Side-chain swaps in a nanobody against a bacterial response regulator

The target is a Microbacteriaceae response regulator transcription factor, or possibly one domain of it: LIATAAPHLGGRQTDDAERALADLTAREREIFQLIGQGRTNGEIAAALHLSDSTVKAHVGRVLSKLELRNRVDAVIRAYELGVVGH

The starting nanobody, numbered sequentially along its chain, is: QVQLVESGGGLVQAGGSLRLSCAASGFTSNIIAVRWYRQAPGKEREWVAAINSDDGYTYYADSVKGRFTISRDNAKNTVYLQMNSLKPEDTAVYYCNVKKLISEDYSADYWGQGTQVTVSA

Structure prediction before any mutation:
């Protein structure tokens, strides 16, 4: 776990982010970690033995649950929350 | 189908400690996370802490970080909230909540009845 360098997020935004992360399903967490490691949807599909469309749906749910606009924001958030390298 | 029973609440002076327990029974498979919420009179229920069932990682609201610790004992199907350095603003009914996966895309919440924590100045 590499959480010591995570930036501080204040107040309600921090609580919402922490709550959302805690509520990811096992599959969503796997996908979020792989996104943070820089994997493409195709690489994720291969690693998890899923179709590309299934991965795309899961990525969308992760972005929605974590209130992220795009994949770049998801990579940044994964580092901020210390989930890269799990 | 999941039943949750909280215990351990009470009256304590500021600076004191309490340990809350949430015992789960019934159909406890596919639990994603166990959470603690609290609700003070006249306020909205607010999230306090969570533990993810898959990896055991713990998460905390900013207002309780460093003072509260969530932990679990899987053999007893029980989750604990150790509350240290309590403040009057921690006074609330504390609720245990379980988020359980029902299908790949849907989860449901189950709640206990709550336990009162009162912190006097």
């Amino acid at each position: 776990l590499i959480a010591t360098a995570a930036p501080h997020l204040g107040g309600r935004q921090t609580d919402d982010a922490e709550r959302a992360l805690a509520d990811l399903t096992a599959r969503e967490r796997e996908i979020f970690q792989l996104i943070g490691q820089g994997r493409t949807n195709g690489e994720i599909a291969a690693a998890l033995h899923l179709s590309d469309s299934t991965v795309k749906a899961h990525v969308g749910r992760v972005l929605s649950k974590l209130e992220l606009r795009n994949r770049v924001d998801a990579v940044i958030r994964a580092y901020e929350l210390g989930v890269v390298g799990h | 189908q999941v039943q949750l029973v909280e215990s351990g609440g009470g009256l304590v002076q500021a600076g004191g400690s309490l340990r809350l327990s949430c015992a789960a029974s019934g159909f406890t498979s596919n639990i994603i996370a166990v959470r603690w919420y609290r609700q003070a009179p006249g306020k909205e229920r607010e999230w306090v802490a969570a533990i993810n069932s898959d990896d055991g990682y713990t998460y905390y609201a900013d207002s309780v970080k460093g003072r509260f610790t969530i932990s679990r004992d899987n053999a007893k199907n029980t989750v604990y909230l150790q509350m240290n350095s309590l403040k009057p603003e921690d006074t609330a009914v504390y609720y245990c909540n379980v988020k359980k996966l029902i299908s790949e895309d849907y989860s449901a919440d189950y709640w206990g009845q709550g336990t009162q924590v009162t912190v006097s100045a």

The site is mostly helical. The binder's framework lies against target D15, E18 and R19, CDR1 meets D23, CDR2 covers much of the stretch from E18 to R29, and CDR3 reaches D23 and R61. Nothing here is measured; every structure and outcome is a computed prediction. Each candidate is built on, and compared with, the best design so far, called the reference. Swapped residues are always the binder's.

1. In CDR2, D55 forms a salt bridge with target R29 and Y57 packs and hydrogen-bonds with target H86, while CDR3's E104 has no steady partner. Does D55→N + Y57→R + E104→Y help or hurt? It is predicted to hurt badly, and no reliable pose emerges. Removing an acid and adding a base near R29 may be responsible, but no swap is isolated.

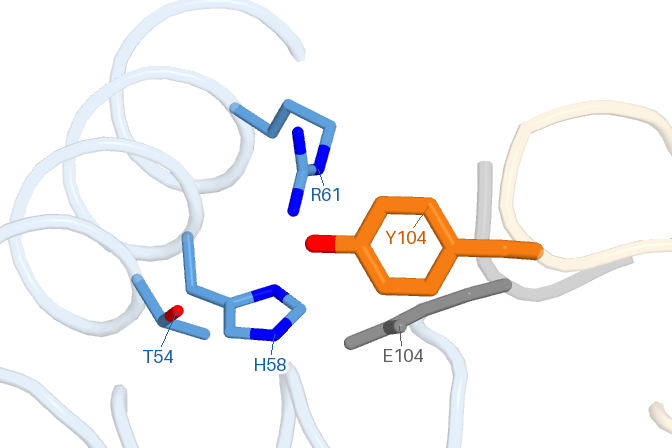
E104→Y, overlaid on the earlier pose near target T54, H58 and R61, with the old side chain gray, the new one orange and target residues blue. Throughout, dashed lines are the polar contacts of just the one model drawn; the text follows the consensus of the predictions, so the two can differ.

2. CDR2's Y59 rests on target E18, L21 and A22 and hydrogen-bonds to R29. Were the binder to carry Y59→F, how would it fare? Likely better, and it becomes the reference. F59 keeps the packing and now leans on R29 too. Binder D54 gains contact with T25, and Y60's backbone bonds to E18. Shedding the hydroxyl may let the ring seat more closely.

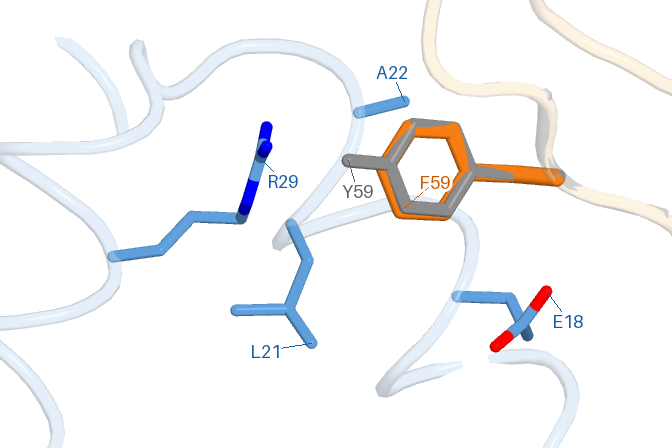
Y59→F by target E18, L21, A22 and R29, with the old binder overlaid on the new pose.

3. CDR1's A33 grazes target A22 and D23, D55 pairs with R29, and CDR3's Y106 brushes S64. What would you expect A33→G + D55→E + Y106→S to do to binding? Probably weaken it greatly. G33 has no steady contact, E55 trades R29 for T25 and the A26 backbone, and S106's backbone bonds to S64. Binder K99 gains a salt bridge to E67, but F59 and Y60 lose E18. The blame cannot be divided among the swaps.

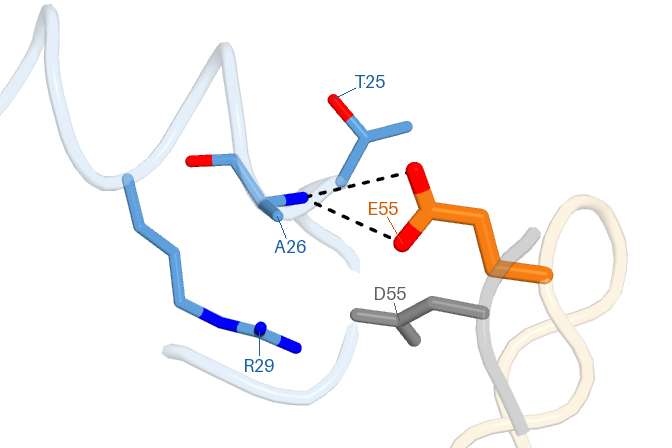
D55→E with target T25, A26 and R29.

4. In this reference, CDR3's D105 only skims target S64. Is D105→I an upgrade or a downgrade? Neither; it is a predicted sideways move and is not kept. I105 bonds to S64 through its backbone, which suggests the hydrophobic side chain finds little to do.

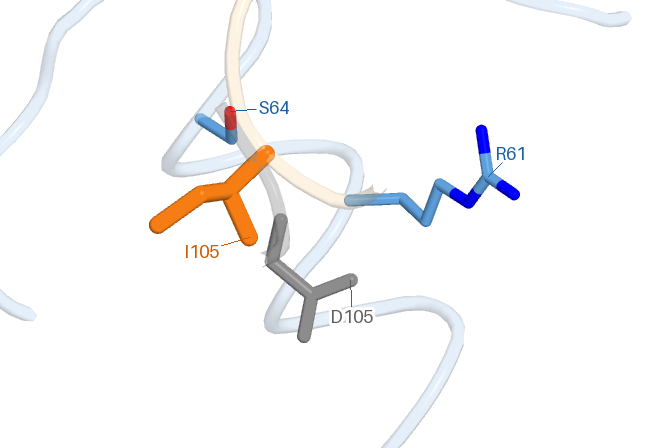
D105→I with target R61 and S64.

5. D55 holds its salt bridge to target R29. Is D55→Y harmful or helpful to the complex? Very harmful, as modelled. Y55 finds no lasting partner, F59 slips off R29, and Y60 loses its bond to E18. Leaving R29 without an acidic partner is a plausible cause.

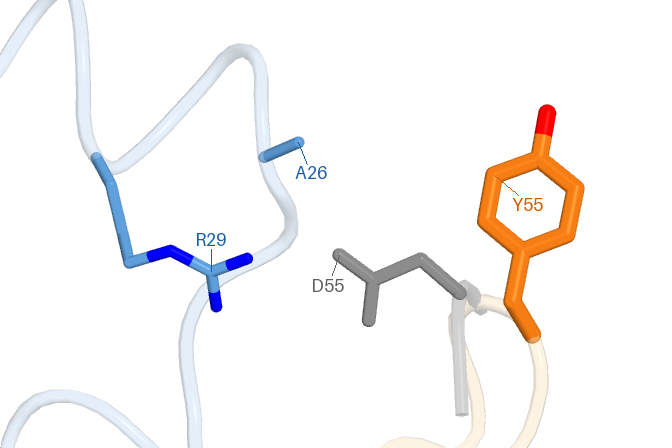
D55→Y with target A26 and R29.

6. CDR2's D54 sits against target T25. Does D54→W help or hurt? It is predicted to hurt severely, leaving no trustworthy pose. The large indole may not fit where a short acid does.

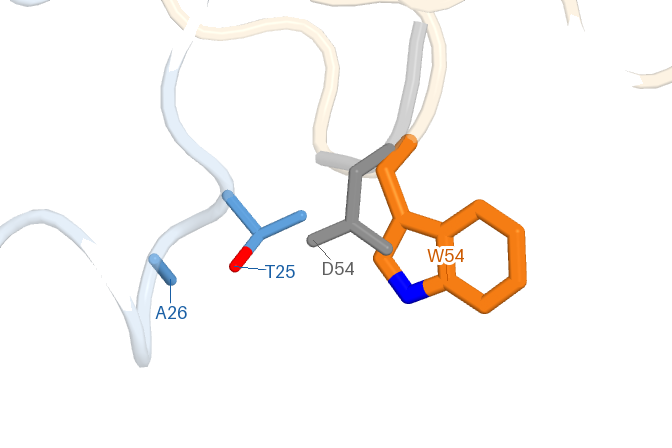
D54→W, overlaid on the earlier pose beside target T25 and A26.

7. E104 still lacks a steady target contact. Were the binder to carry E104→F, how would it fare? Likely on par with the reference, which stays. F104 lies against G60 and R61 and its backbone bonds to S64, while binder D54 bonds to the A26 backbone. The contacts do not explain the lack of gain.

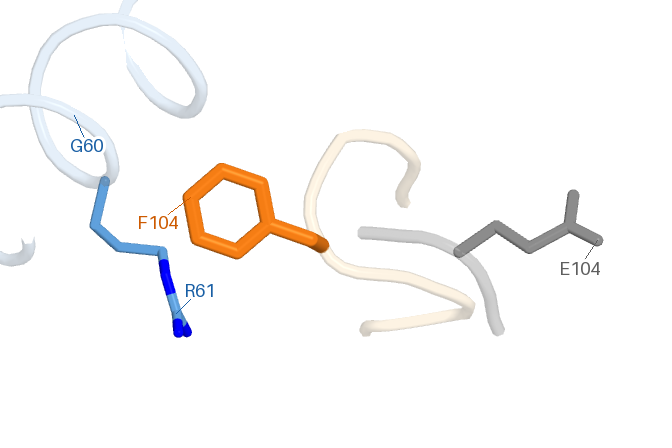
E104→F by target G60 and R61, with the old binder overlaid on the new pose.

8. F59 covers target E18, L21, A22 and R29. What would you expect F59→I to do to binding? Probably weaken it sharply. I59 touches R19 in place of R29, and binder R35 also meets R19, bringing like charges together. D54 loses T25 and Y60 loses E18. A branched side chain apparently cannot replace the ring's reach.

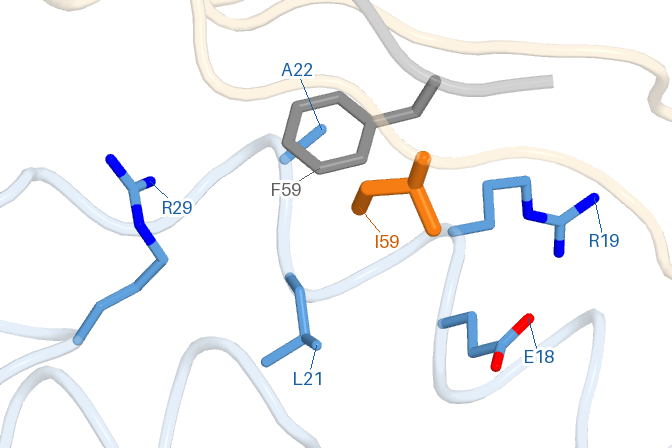
F59→I with target E18, R19, L21, A22 and R29.

9. CDR1's I32 nestles against target D23 and K65. Is I32→G an upgrade or a downgrade? A predicted downgrade. G32 only brushes A22 and D23, and binder K99 loses its packing on D23. Binder A33 and R35 make new contacts, but these seem not to replace the isoleucine's bulk.

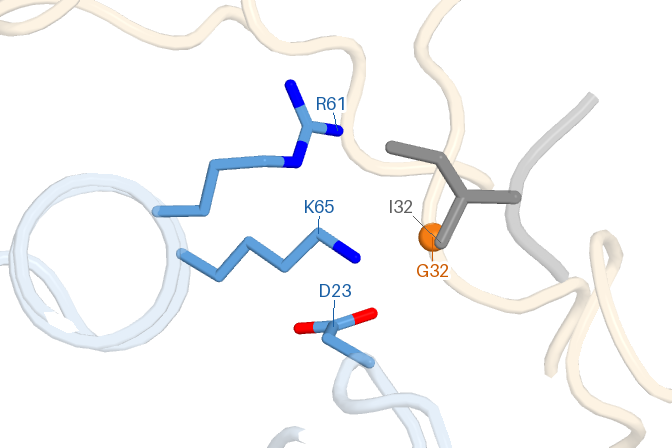
I32→G with target D23, R61 and K65.

10. Y57 now just grazes target R29, and CDR3's E104 and S107 have no steady partners. Is Y57→D + E104→F + S107→T harmful or helpful? Helpful, as modelled, and all are carried forward. D57 takes over the R29 salt bridge from D55, which settles on T25. F104's backbone bonds to S64, and T107 packs and hydrogen-bonds with E67. Binder D54 pairs with K65 and N52 bonds to the D23 backbone, though F59 and Y60 lose E18. Since E104→F alone is neutral, the gain probably needs one or both other swaps.

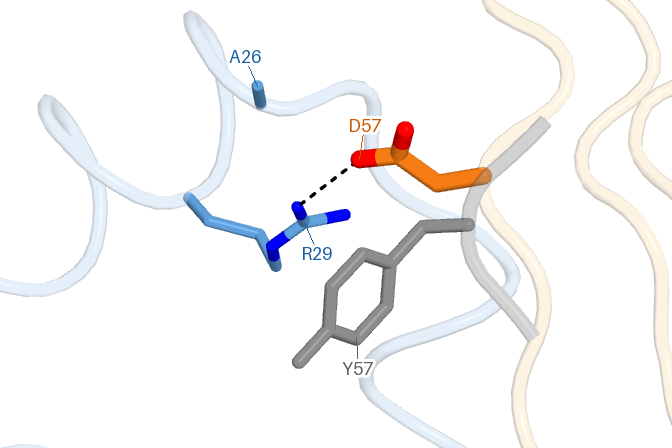
Y57→D with target A26 and R29.

11. CDR2's N52 hydrogen-bonds to the backbone of target A22, D23 and L24. Does N52→T help or hurt? It is predicted to hurt greatly, with no dependable pose. Threonine's shorter, branched side chain probably cannot reproduce the amide's bonds.

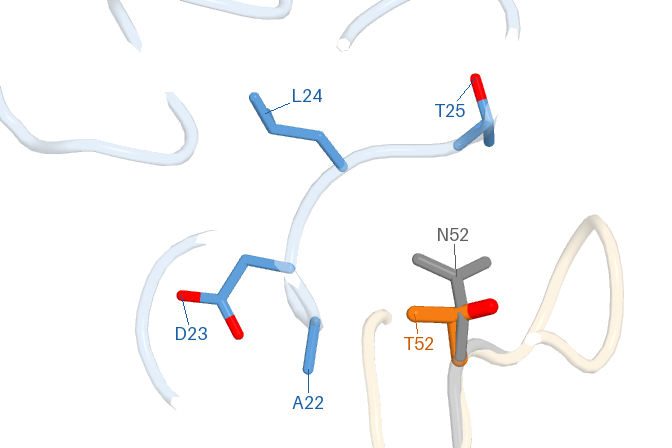
N52→T, overlaid on the earlier pose beside target A22, D23, L24 and T25.

12. T107 packs against target E67 and bonds to it through both side chain and backbone. Were the binder to carry T107→I, how would it fare? Likely worse than the reference. I107 leaves E67 for K65. Elsewhere, binder N52 loses D23 and L101 loses S64, while D55 regains R29 and F59 regains E18. The missing hydroxyl is a likely cause.

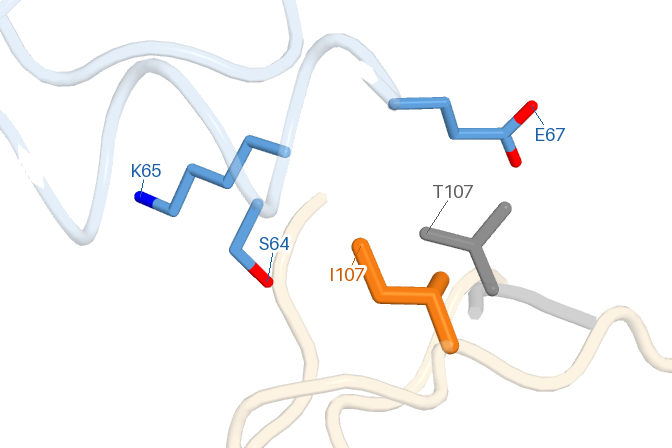
T107→I with target S64, K65 and E67.

13. F104 bonds to target S64 through its backbone. What would you expect F104→M to do to binding? Probably nothing, so F104 stays. M104 keeps that bond, which needs no particular side chain. Many of the surrounding shifts in candidate 12 recur here, suggesting that they cost little in themselves.

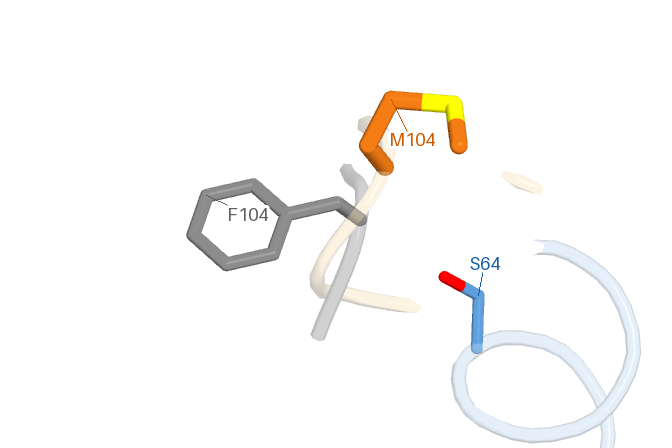
F104→M with target S64.

14. D105 now lightly touches target E67. In this setting, is D105→I an upgrade or a downgrade? A predicted upgrade, and the new reference. I105 packs against E67 and R69, and an acid near E67 is gone. The same swap is neutral in candidate 4, so the intervening changes have probably brought this position within reach of a useful surface.

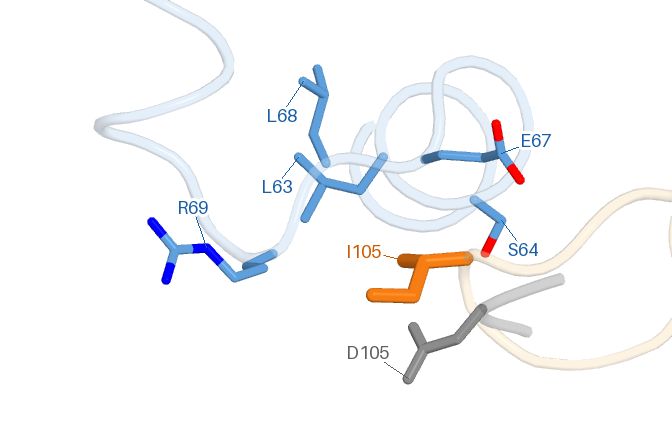
D105→I with target L63, S64, E67, L68 and R69.

15. D57 pairs with target R29, F59 rests on L21, A22 and R29, and F104 skims S64 and L68. Is D57→W + F59→N + F104→N harmful or helpful? Very harmful, as modelled. W57 merely packs on R29, N59 touches E18 and A22, and N104's backbone bonds to S64. I105 loses E67 and R69. Losing both the salt bridge and the phenyl ring may explain it, though no swap is tested alone.

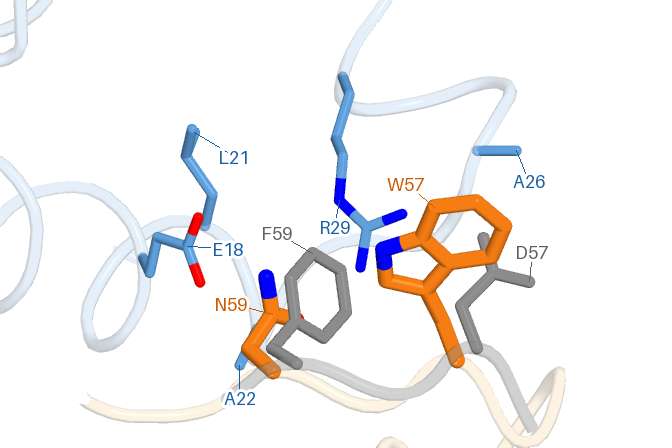
F59→N + D57→W with target E18, L21, A22, A26 and R29.

16. T107 still packs and hydrogen-bonds with target E67. Does T107→S help or hurt? Neither, by prediction, so T107 remains. S107 loses the packing but keeps the hydrogen bonding, and binder F104 settles on S64. The hydroxyl appears to matter more than the methyl.

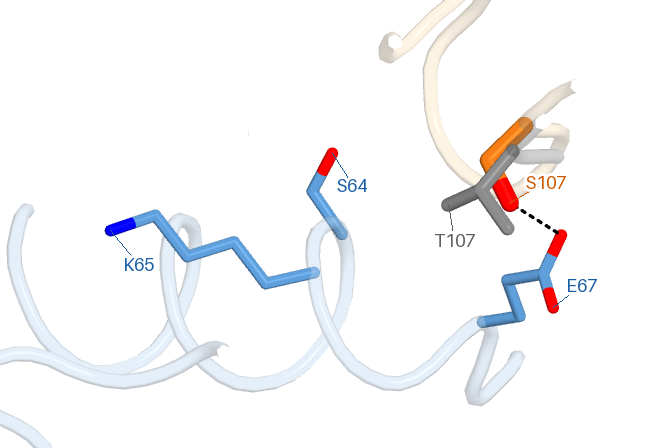
T107→S with target S64, K65 and E67.

17. D54 touches target T25 and forms salt bridges with R61 and K65. Were the binder to carry D54→Y, how would it fare? Likely far worse than the reference, as no credible pose results. Like tryptophan, tyrosine removes the charge and adds bulk, and either could spoil the fit.

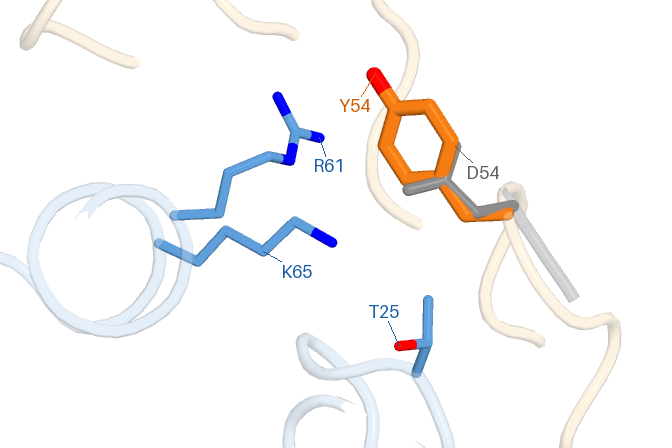
D54→Y, overlaid on the earlier pose beside target T25, R61 and K65.

The best design is candidate 14, which carries Y57→D + Y59→F + E104→F + D105→I + S107→T. It has a confidently modelled interface and is predicted to be far better than the start.

Its sequence is: QVQLVESGGGLVQAGGSLRLSCAASGFTSNIIAVRWYRQAPGKEREWVAAINSDDGDTFYADSVKGRFTISRDNAKNTVYLQMNSLKPEDTAVYYCNVKKLISFIYTADYWGQGTQVTVSA

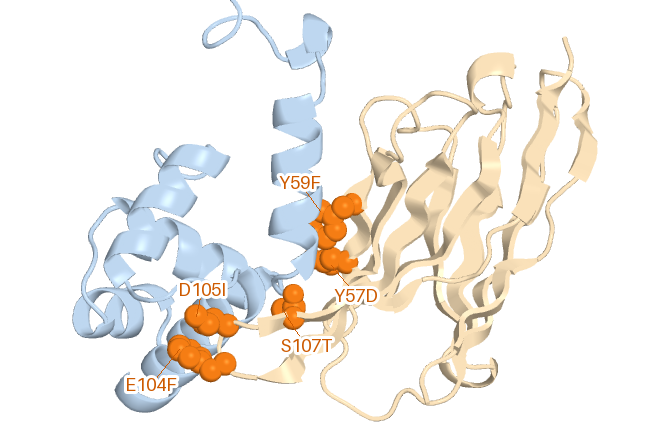
The whole final complex, with the target pale blue, the binder pale orange and side chains that differ from the start as orange spheres.

The predictions favor a binder whose CDR2 carries much of the interface. They favor an amide at 52 for the target's A22–L24 backbone, a short acid at 54 for R61 and K65, an acid for R29 (first D55, finally D57), and phenylalanine at 59 over L21, A22 and R29.

Around target D23, they favor hydrophobic bulk at binder position 32. Binder R35 and K99 supply salt bridges there, and framework W47 covers target D15, E18 and R19, though none of these three is varied. In CDR3, the predictions favor a small hydroxyl side chain at 107 for target E67 and, with the other swaps in place, isoleucine at 105 against E67 and R69. Position 104 accepts phenylalanine or methionine about equally.

They disfavor large aromatics at 54, tyrosine at 55 while it is R29's acidic partner, threonine at 52, glycine at 32, and isoleucine at 59 or 107.